Shaping a nanobody to fit a secreted Pseudonocardiaceae protein

The surface this binder covers is formed by two helical stretches of the target, a secreted protein from Pseudonocardiaceae, together with the loop near its N-terminus and a few neighbouring residues. It mixes alanines and leucines with charged side chains. The binder is a nanobody of 112 residues.

Target sequence: MTIAKELSGRAKAMLRAVAAGRGELSGGREPDLYVDGLPCCDQMVTHDLVRAGLLRARRAVGLDERSDAELTDAGRAAIA

Starting design: EVQLVESGGGLVQAGGSLRLSCVASGIDISSHILAWYRQPPGNERDWVATIYGESTSYADSVKGRFTVSRDNAKNTLYLQMNSLEPEDTATYYCWDYFDNIWGQGTLVTVSS

Here is the predicted structure of the unmutated complex.
Amino acid sequence: MTIAKELSGRAKAMLRAVAAGRGELSGGREPDLYVDGLPCCDQMVTHDLVRAGLLRARRAVGLDERSDAELTDAGRAAIA
Amino acid sequence: EVQLVESGGGLVQAGGSLRLSCVASGIDISSHILAWYRQPPGNERDWVATIYGESTSYADSVKGRFTVSRDNAKNTLYLQMNSLEPEDTATYYCWDYFDNIWGQGTLVTVSS
Repeated sequence: MTIAKELSGRAKAMLRAVAAGRGELSGGREPDLYVDGLPCCDQMVTHDLVRAGLLRARRAVGLDERSDAELTDAGRAAIA
Repeated sequence: EVQLVESGGGLVQAGGSLRLSCVASGIDISSHILAWYRQPPGNERDWVATIYGESTSYADSVKGRFTVSRDNAKNTLYLQMNSLEPEDTATYYCWDYFDNIWGQGTLVTVSS
């Protein structure tokens, strides 16, 4: 194997949805991702991407609120 | 076994600078997604910066003052911290996304 590890296809698809303006993140320290208003089925991937600094909310919101999601520069690089 | 070991922390006056190092073993960091976090006393860990390839990202609170970089030949991640403020006081950790491994941390104390 030439490269041992890469982001999963699901992780890349989620980042691409956010890049397209379709993502929202809930508040708190374990944000959940919503795409087109629907919760993603694999929020562990969401939590990993937020922890990695690839994905973040545009503004701070409460636990029952959602902010538009955005990619960081490193997040955009991950799907280039 | 994958290990990350941070160093370079210490006591510094406000306005000062420090460079932290995170030496990796058991992996080749050149293709990894690596991040710095910090945990202020009595608080949770907060994201500081991420490096992936040549791309870097920063928390708004450190943008313009902190620079993340790496030296692939030494398998080492760096965090250059300039214009330090008392609010930057924290234990700083490096983290590897793919292995989900944290270092042990290095304490930075910024006095006013």

Numbering runs sequentially along each chain and follows no antibody scheme. All structures here are computer models, and every effect on binding is predicted from them, not measured. Substitutions are always in the binder, and each variant is built on and compared with the best design so far.

1. Give me a call on S55D with Y58D: keep, cut, or indifferent? Cut; predicted binding worsens. In CDR2, S55 only grazes target D73, A74 and A77, while D55 rests against A77. Position 58 stays marginal at target R56. Binder S57 trades its hydrogen bonds to the backbone of target D73 and A74 for one to target G53. An acid near D73 may unsettle the loop, though neither substitution is tested alone.

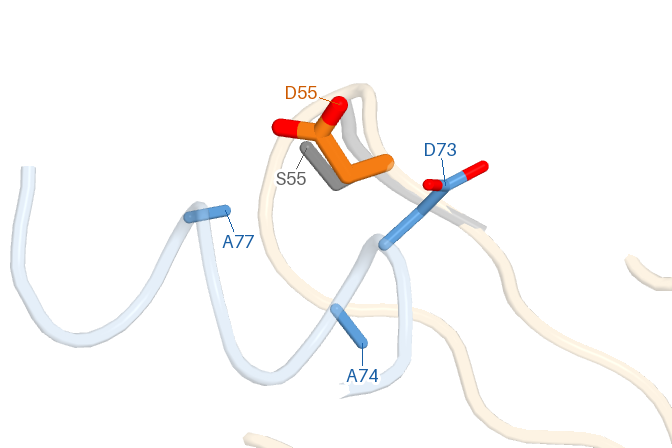
S55D beside target D73, A74 and A77, with the old side chain gray, the new one orange and the target's residues blue. These views use one predicted model apiece and draw its polar contacts as dashes; the text counts only contacts that most of the models share.

2. Which direction does binding move with T56D, Y97M and N100D? Downward, in the prediction. In CDR3, M97 reaches the same target residues as the tyrosine (L7, D48 and A52), and D100 turns a faint contact with target R51 into a salt bridge. Position 56 stays peripheral. The contacts do not explain the decline, but losing a flat ring or placing an acid near target D73 could contribute.

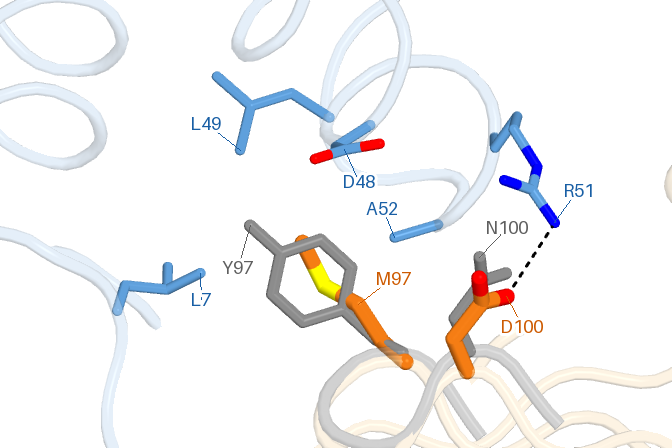
Y97M and N100D with target L7, D48, R51 and A52.

3. Tighter or looser binding after G53K? Neither, really; the prediction is about the same. Neither the glycine nor the lysine at this CDR2 position holds a lasting contact with the target, so the starting design stays in place.

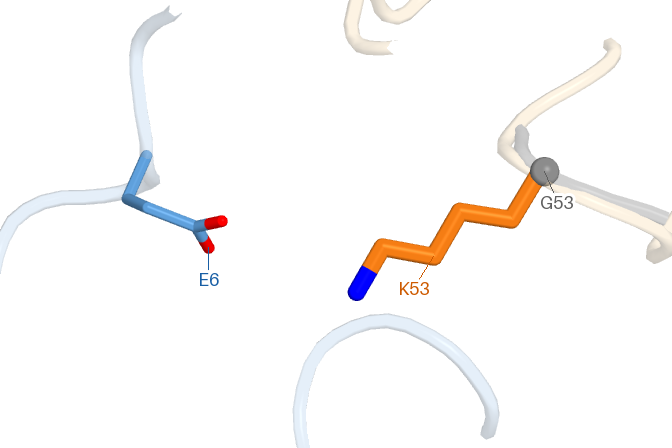
G53K with target E6.

4. Is I33L one to keep, cut, or shrug at? Keep; predicted binding improves, making this the best design so far. In CDR1, isoleucine touches target L7 and L54, whereas leucine sits against A52 and L54. Binder S31 gains a backbone hydrogen bond with target K5, H32 leans on that lysine, and Y52 shifts from target A77 to A4, although binder D99 loses its salt bridge to K5. Leucine's different branching seems to seat the binder closer to the target's N-terminal loop.

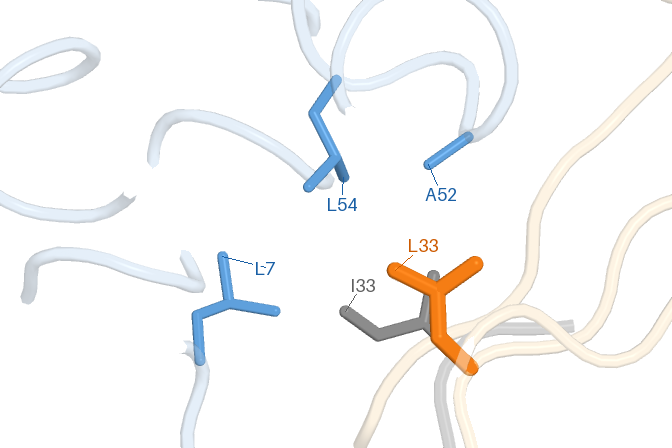
I33L with target L7, A52 and L54.

5. Which way does binding go with S57W and W95F? Sharply downward, as modelled, with no reliable placement of the binder. Beforehand, S57 hydrogen-bonds to target T72 and the backbone of D73 and A74, while W95 in CDR3 covers target R51 and A52. Tryptophan is probably too large for the serine's niche, and the smaller ring at 95 may add to the cost.

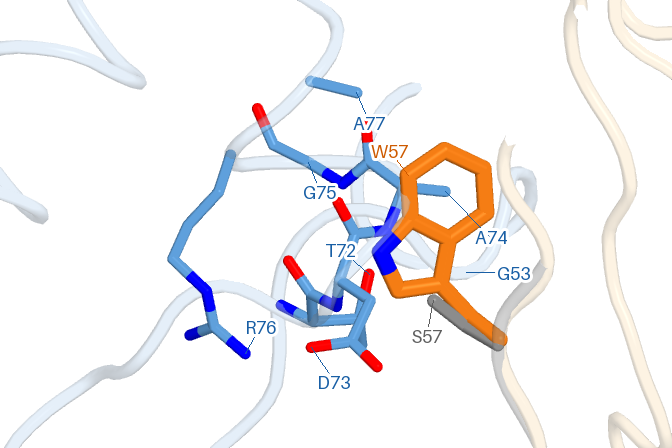
S57W, laid onto the earlier design's pose, near target T72, D73 and A74.

6. Tighter or looser after Y52E and T56Y? Far looser, by prediction, and the model cannot settle on a binding position. Binder Y52 had spanned target A4 and A78 and hydrogen-bonded to the K5 backbone, while T56 only brushed target D73 and A74. A charged glutamate seems a poor replacement for a ring between alanines, though the added bulk at 56 could also matter.

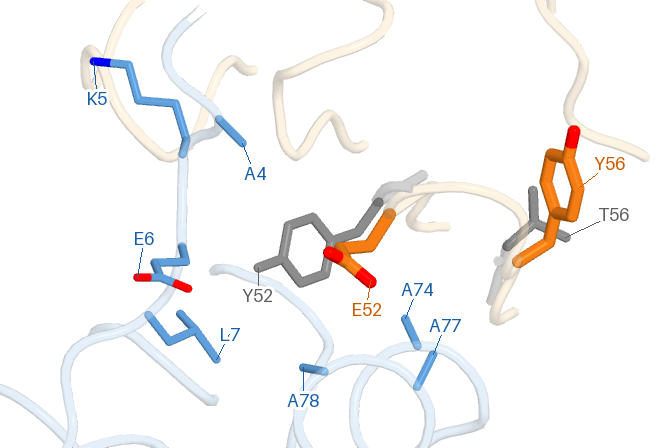
Y52E and T56Y with target A4, K5, A74 and A78.

7. What is your call on T50L with W95V? Cut; predicted binding worsens greatly, and no dependable complex emerges. T50 in CDR2 had hydrogen-bonded to the backbone of target A52, which a leucine side chain cannot do. Valine also offers much less surface than tryptophan to lay over target R51 and A52. Either loss could be responsible.

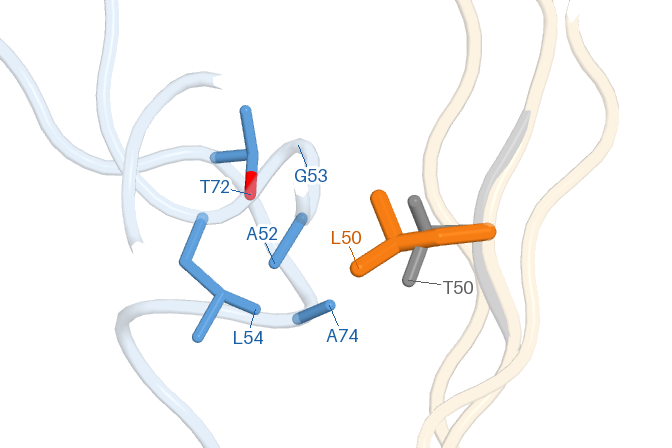
T50L, laid onto the earlier design's pose, near target A52, G53 and L54.

8. Where do T56K, S57T and W95S take binding? Steeply downward, in the model. K56 remains marginal, T57 touches target T72 without the serine's hydrogen bonds, and S95 lets go of target R51 and A52. Binder W47 picks up those two residues, but the backbone bond from binder S31 to target K5 disappears, as does L33's contact with target A52. Removing the large ring plausibly lets the whole interface shift.

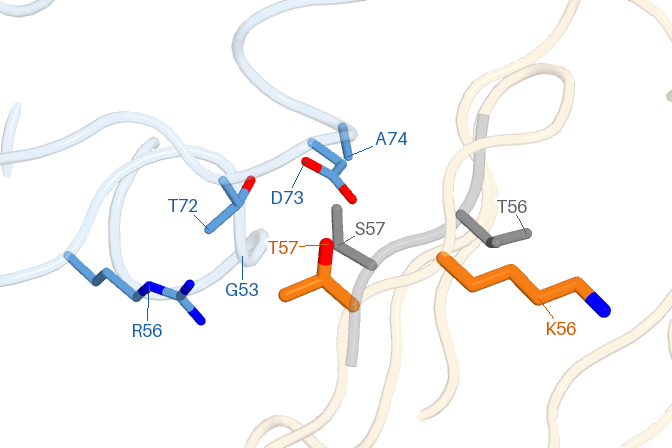
S57T and T56K with target T72, D73 and A74.

9. Tighter or looser with S30L, S55V and F98A? Much looser, the prediction says. In CDR3, F98 lies along target K5, E6 and L7, and alanine holds none of them. L30 forfeits the serine's hydrogen bond to target T2, while position 55 moves from target A74 to D73 and A77. Binder S31, H32 and Y52 also lose contacts with target K5 or A4, suggesting that the hold on the N-terminal loop weakens as a unit.

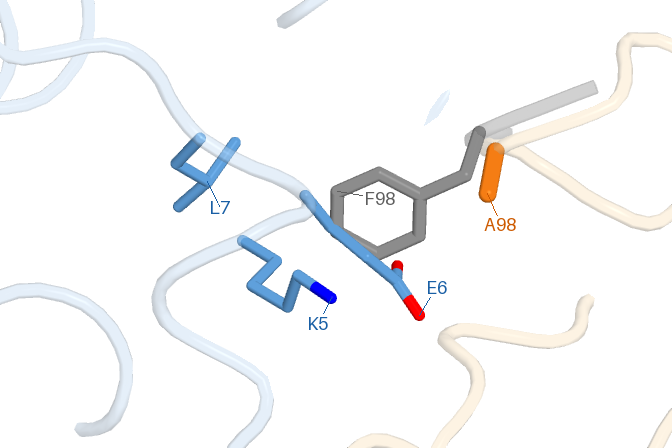
F98A with target K5, E6 and L7.

10. Keep, cut, or indifferent on L33F, S55P and F98L? Cut; predicted binding falls a long way, leaving no trustworthy arrangement to inspect. Phenylalanine may overfill the leucine's place against target A52 and L54, proline may distort CDR2 beside target A74, and leucine lacks the flat face that F98 presents to the N-terminal loop. Their effects cannot be separated.

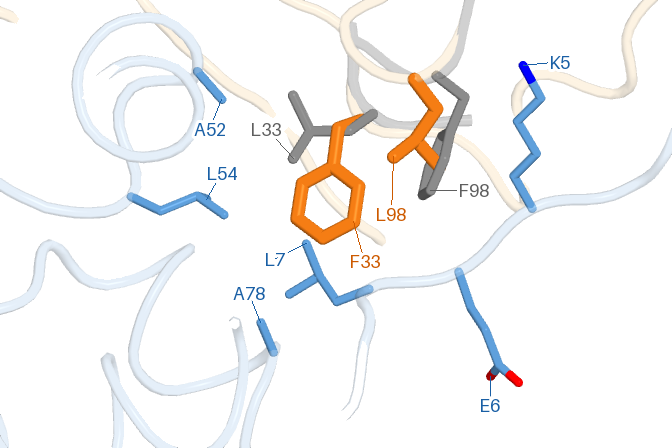
L33F and F98L with target K5, E6, L7, A52 and L54.

11. Which direction does binding move with S31T and S55A? Upward, by prediction, and both are carried forward. T31 keeps the backbone hydrogen bond with target K5, though not the serine's contact with A4. A55 sits against target A74 as the serine did. No new contact explains the gain, but a small nonpolar side chain may suit that alanine neighbour.

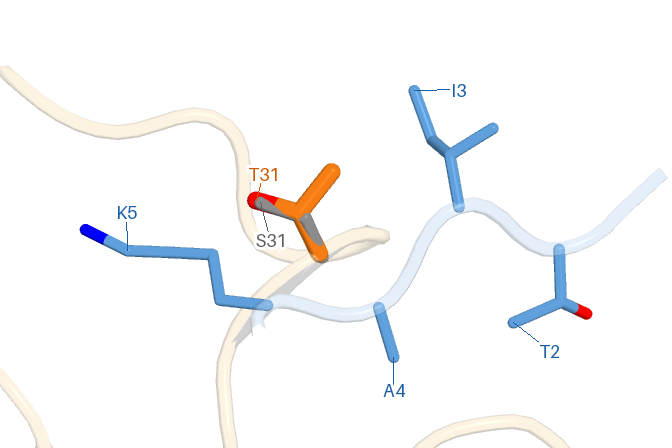
S31T with target T2, I3, A4 and K5.

12. Tighter or looser after S30Q, Y97V and F98W? Far looser, as computed. V97 retains target A52 but loses L7 and D48. W98 retains target K5 and E6 but also loses L7, and position 30 goes from a faint touch on target T2 to nothing steady. Binder H32, L33 and A55 shed contacts too, while T50 gains target A74. Uncovering the hydrophobic L7 is a likely cost.

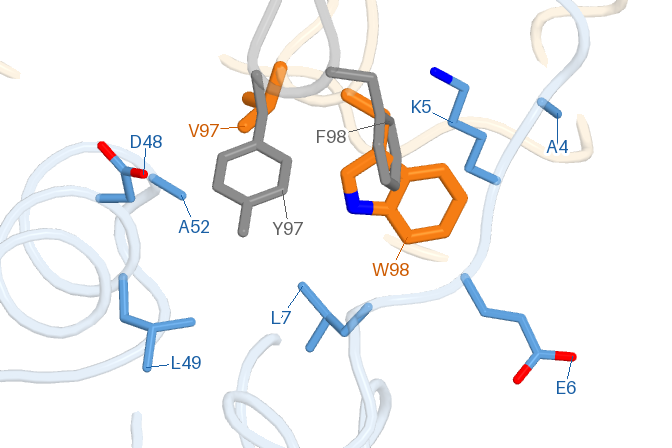
F98W and Y97V with target K5, E6, L7, D48 and A52.

13. Would you keep or cut S57L with N100M, or call it even? Cut; predicted binding worsens severely, and the binder finds no convincing position. N100 hardly reached target R51, whereas S57 nestled against target T72, D73 and A74. As with tryptophan, crowding at 57 is the likelier cause.

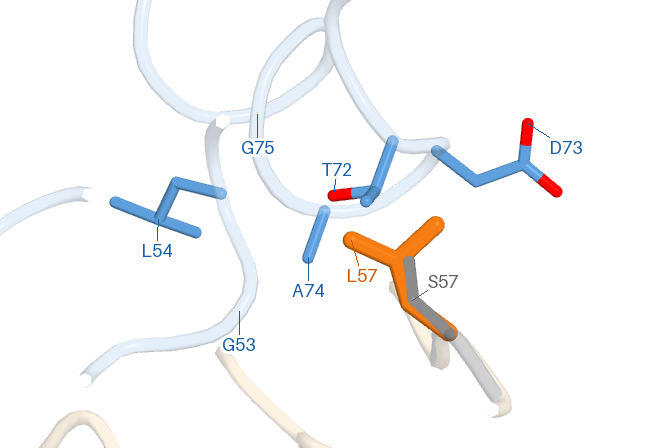
S57L, laid onto the earlier design's pose, near target T72, D73 and A74.

14. Which way do A55G and N100D move binding? Downward, in the prediction. Glycine gives up the alanine's snug contact with target A74, and binder S57 exchanges its hydrogen bonds to target T72 and D73 for one to target G53. D100 again forms a salt bridge with target R51, while binder Y37 stops resting against that arginine. The bridge does not make up for what may be a floppier CDR2.

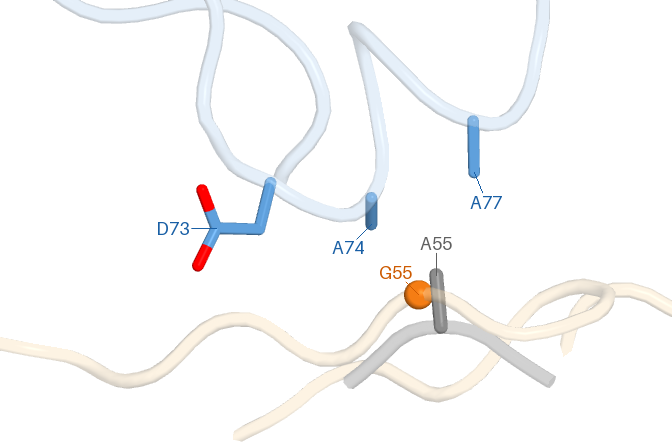
A55G with target D73, A74 and A77.

15. Tighter or looser with G53D and Y97Q? Much looser, as modelled, without a credible docked structure. Binder G53 had only skimmed target A4, and an aspartate there might be repelled by target E6. Glutamine replaces the ring lying on target L7, D48 and A52 with a flexible polar chain that probably covers the patch poorly.

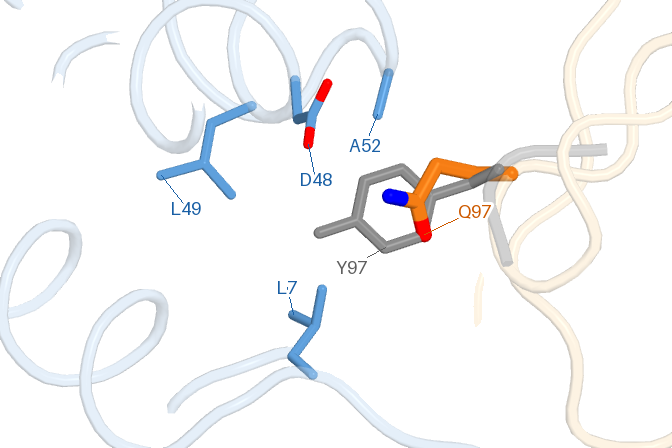
Y97Q with target L7, D48, L49 and A52.

16. Give me a call on G53K, S57A and Y97F: keep, cut, or indifferent? Keep; predicted binding improves, and all three go forward. K53 now lies against target A4 and A77 and forms a salt bridge with E6. A57 still touches target T72, so the serine's hydrogen bonds appear dispensable, and F97 retains the tyrosine's partners. Binder T31 gains target A4 as Y52 releases it, A55 moves from target A74 to D73, and Y37 loses its packing against target R51. G53K alone was neutral in an earlier design, so any benefit from it seems to depend on the other changes made since.

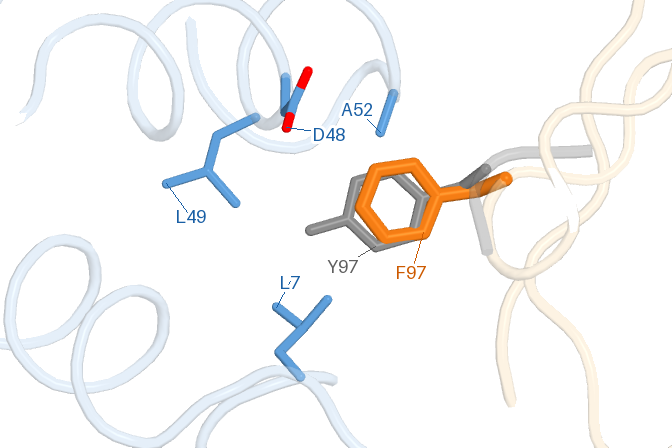
Y97F with target L7, D48, L49 and A52.

17. Which direction does binding move with L33P, A57H and F97L? Far downward, by prediction, with no well-defined complex. Proline may bend CDR1 and withdraw the leucine's contact with target A52 and L54. Histidine brings bulk beside target T72, and leucine removes the ring over target L7, D48 and A52. Any of these could contribute.

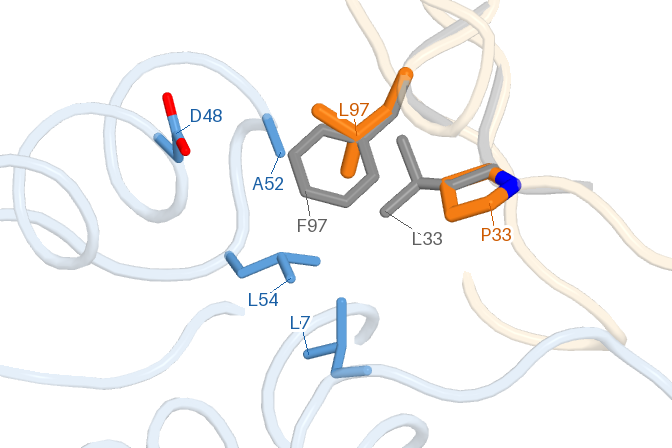
F97L and L33P, laid onto the earlier design's pose, with target L7, D48, A52 and L54.

The best design overall is variant 16, which carries S31T, I33L, G53K, S55A, S57A and Y97F. It is predicted to bind far better than the starting design, and its interface is modelled with confidence.

Final design: EVQLVESGGGLVQAGGSLRLSCVASGIDISTHLLAWYRQPPGNERDWVATIYKEATAYADSVKGRFTVSRDNAKNTLYLQMNSLEPEDTATYYCWDFFDNIWGQGTLVTVSS

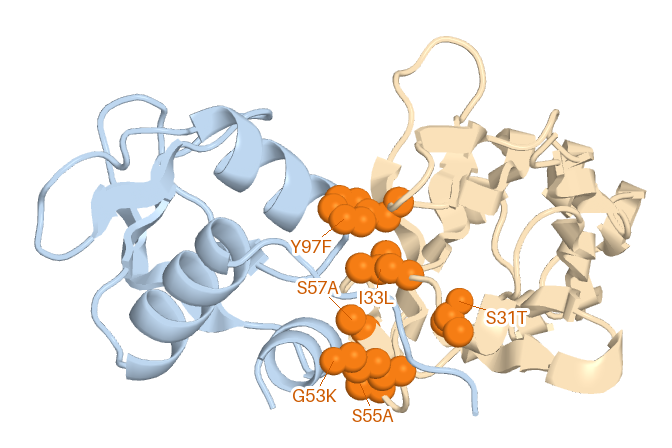
The whole final complex, with the target pale blue, the binder pale orange and the side chains that differ from the start as orange spheres.

What does this target want from a binder? The predictions favor aromatic rings in CDR3: W95 over target R51 and A52, F97 over target L7, D48 and A52, and F98 along target K5, E6 and L7. In CDR1 they favor leucine at 33, the only improvement isolated by a single substitution, with T31 bonded backbone to backbone with target K5.

In CDR2 they favor T50 and Y52 hydrogen-bonding to the target backbone, K53 reaching target E6, and alanines at 55 and 57 beside target D73 and T72. The framework adds acidic partners for the target's arginines, with E44 and D46 at R29 and D60 at R56, although these positions are never varied.

The predictions argue against bulk at 57, acids in CDR2, proline at 33 or 55, and replacing the CDR3 rings with nonaromatic side chains. A salt bridge from position 100 to target R51 rescues neither variant that has it. Since these warnings come from combined substitutions, each is an inference about its position.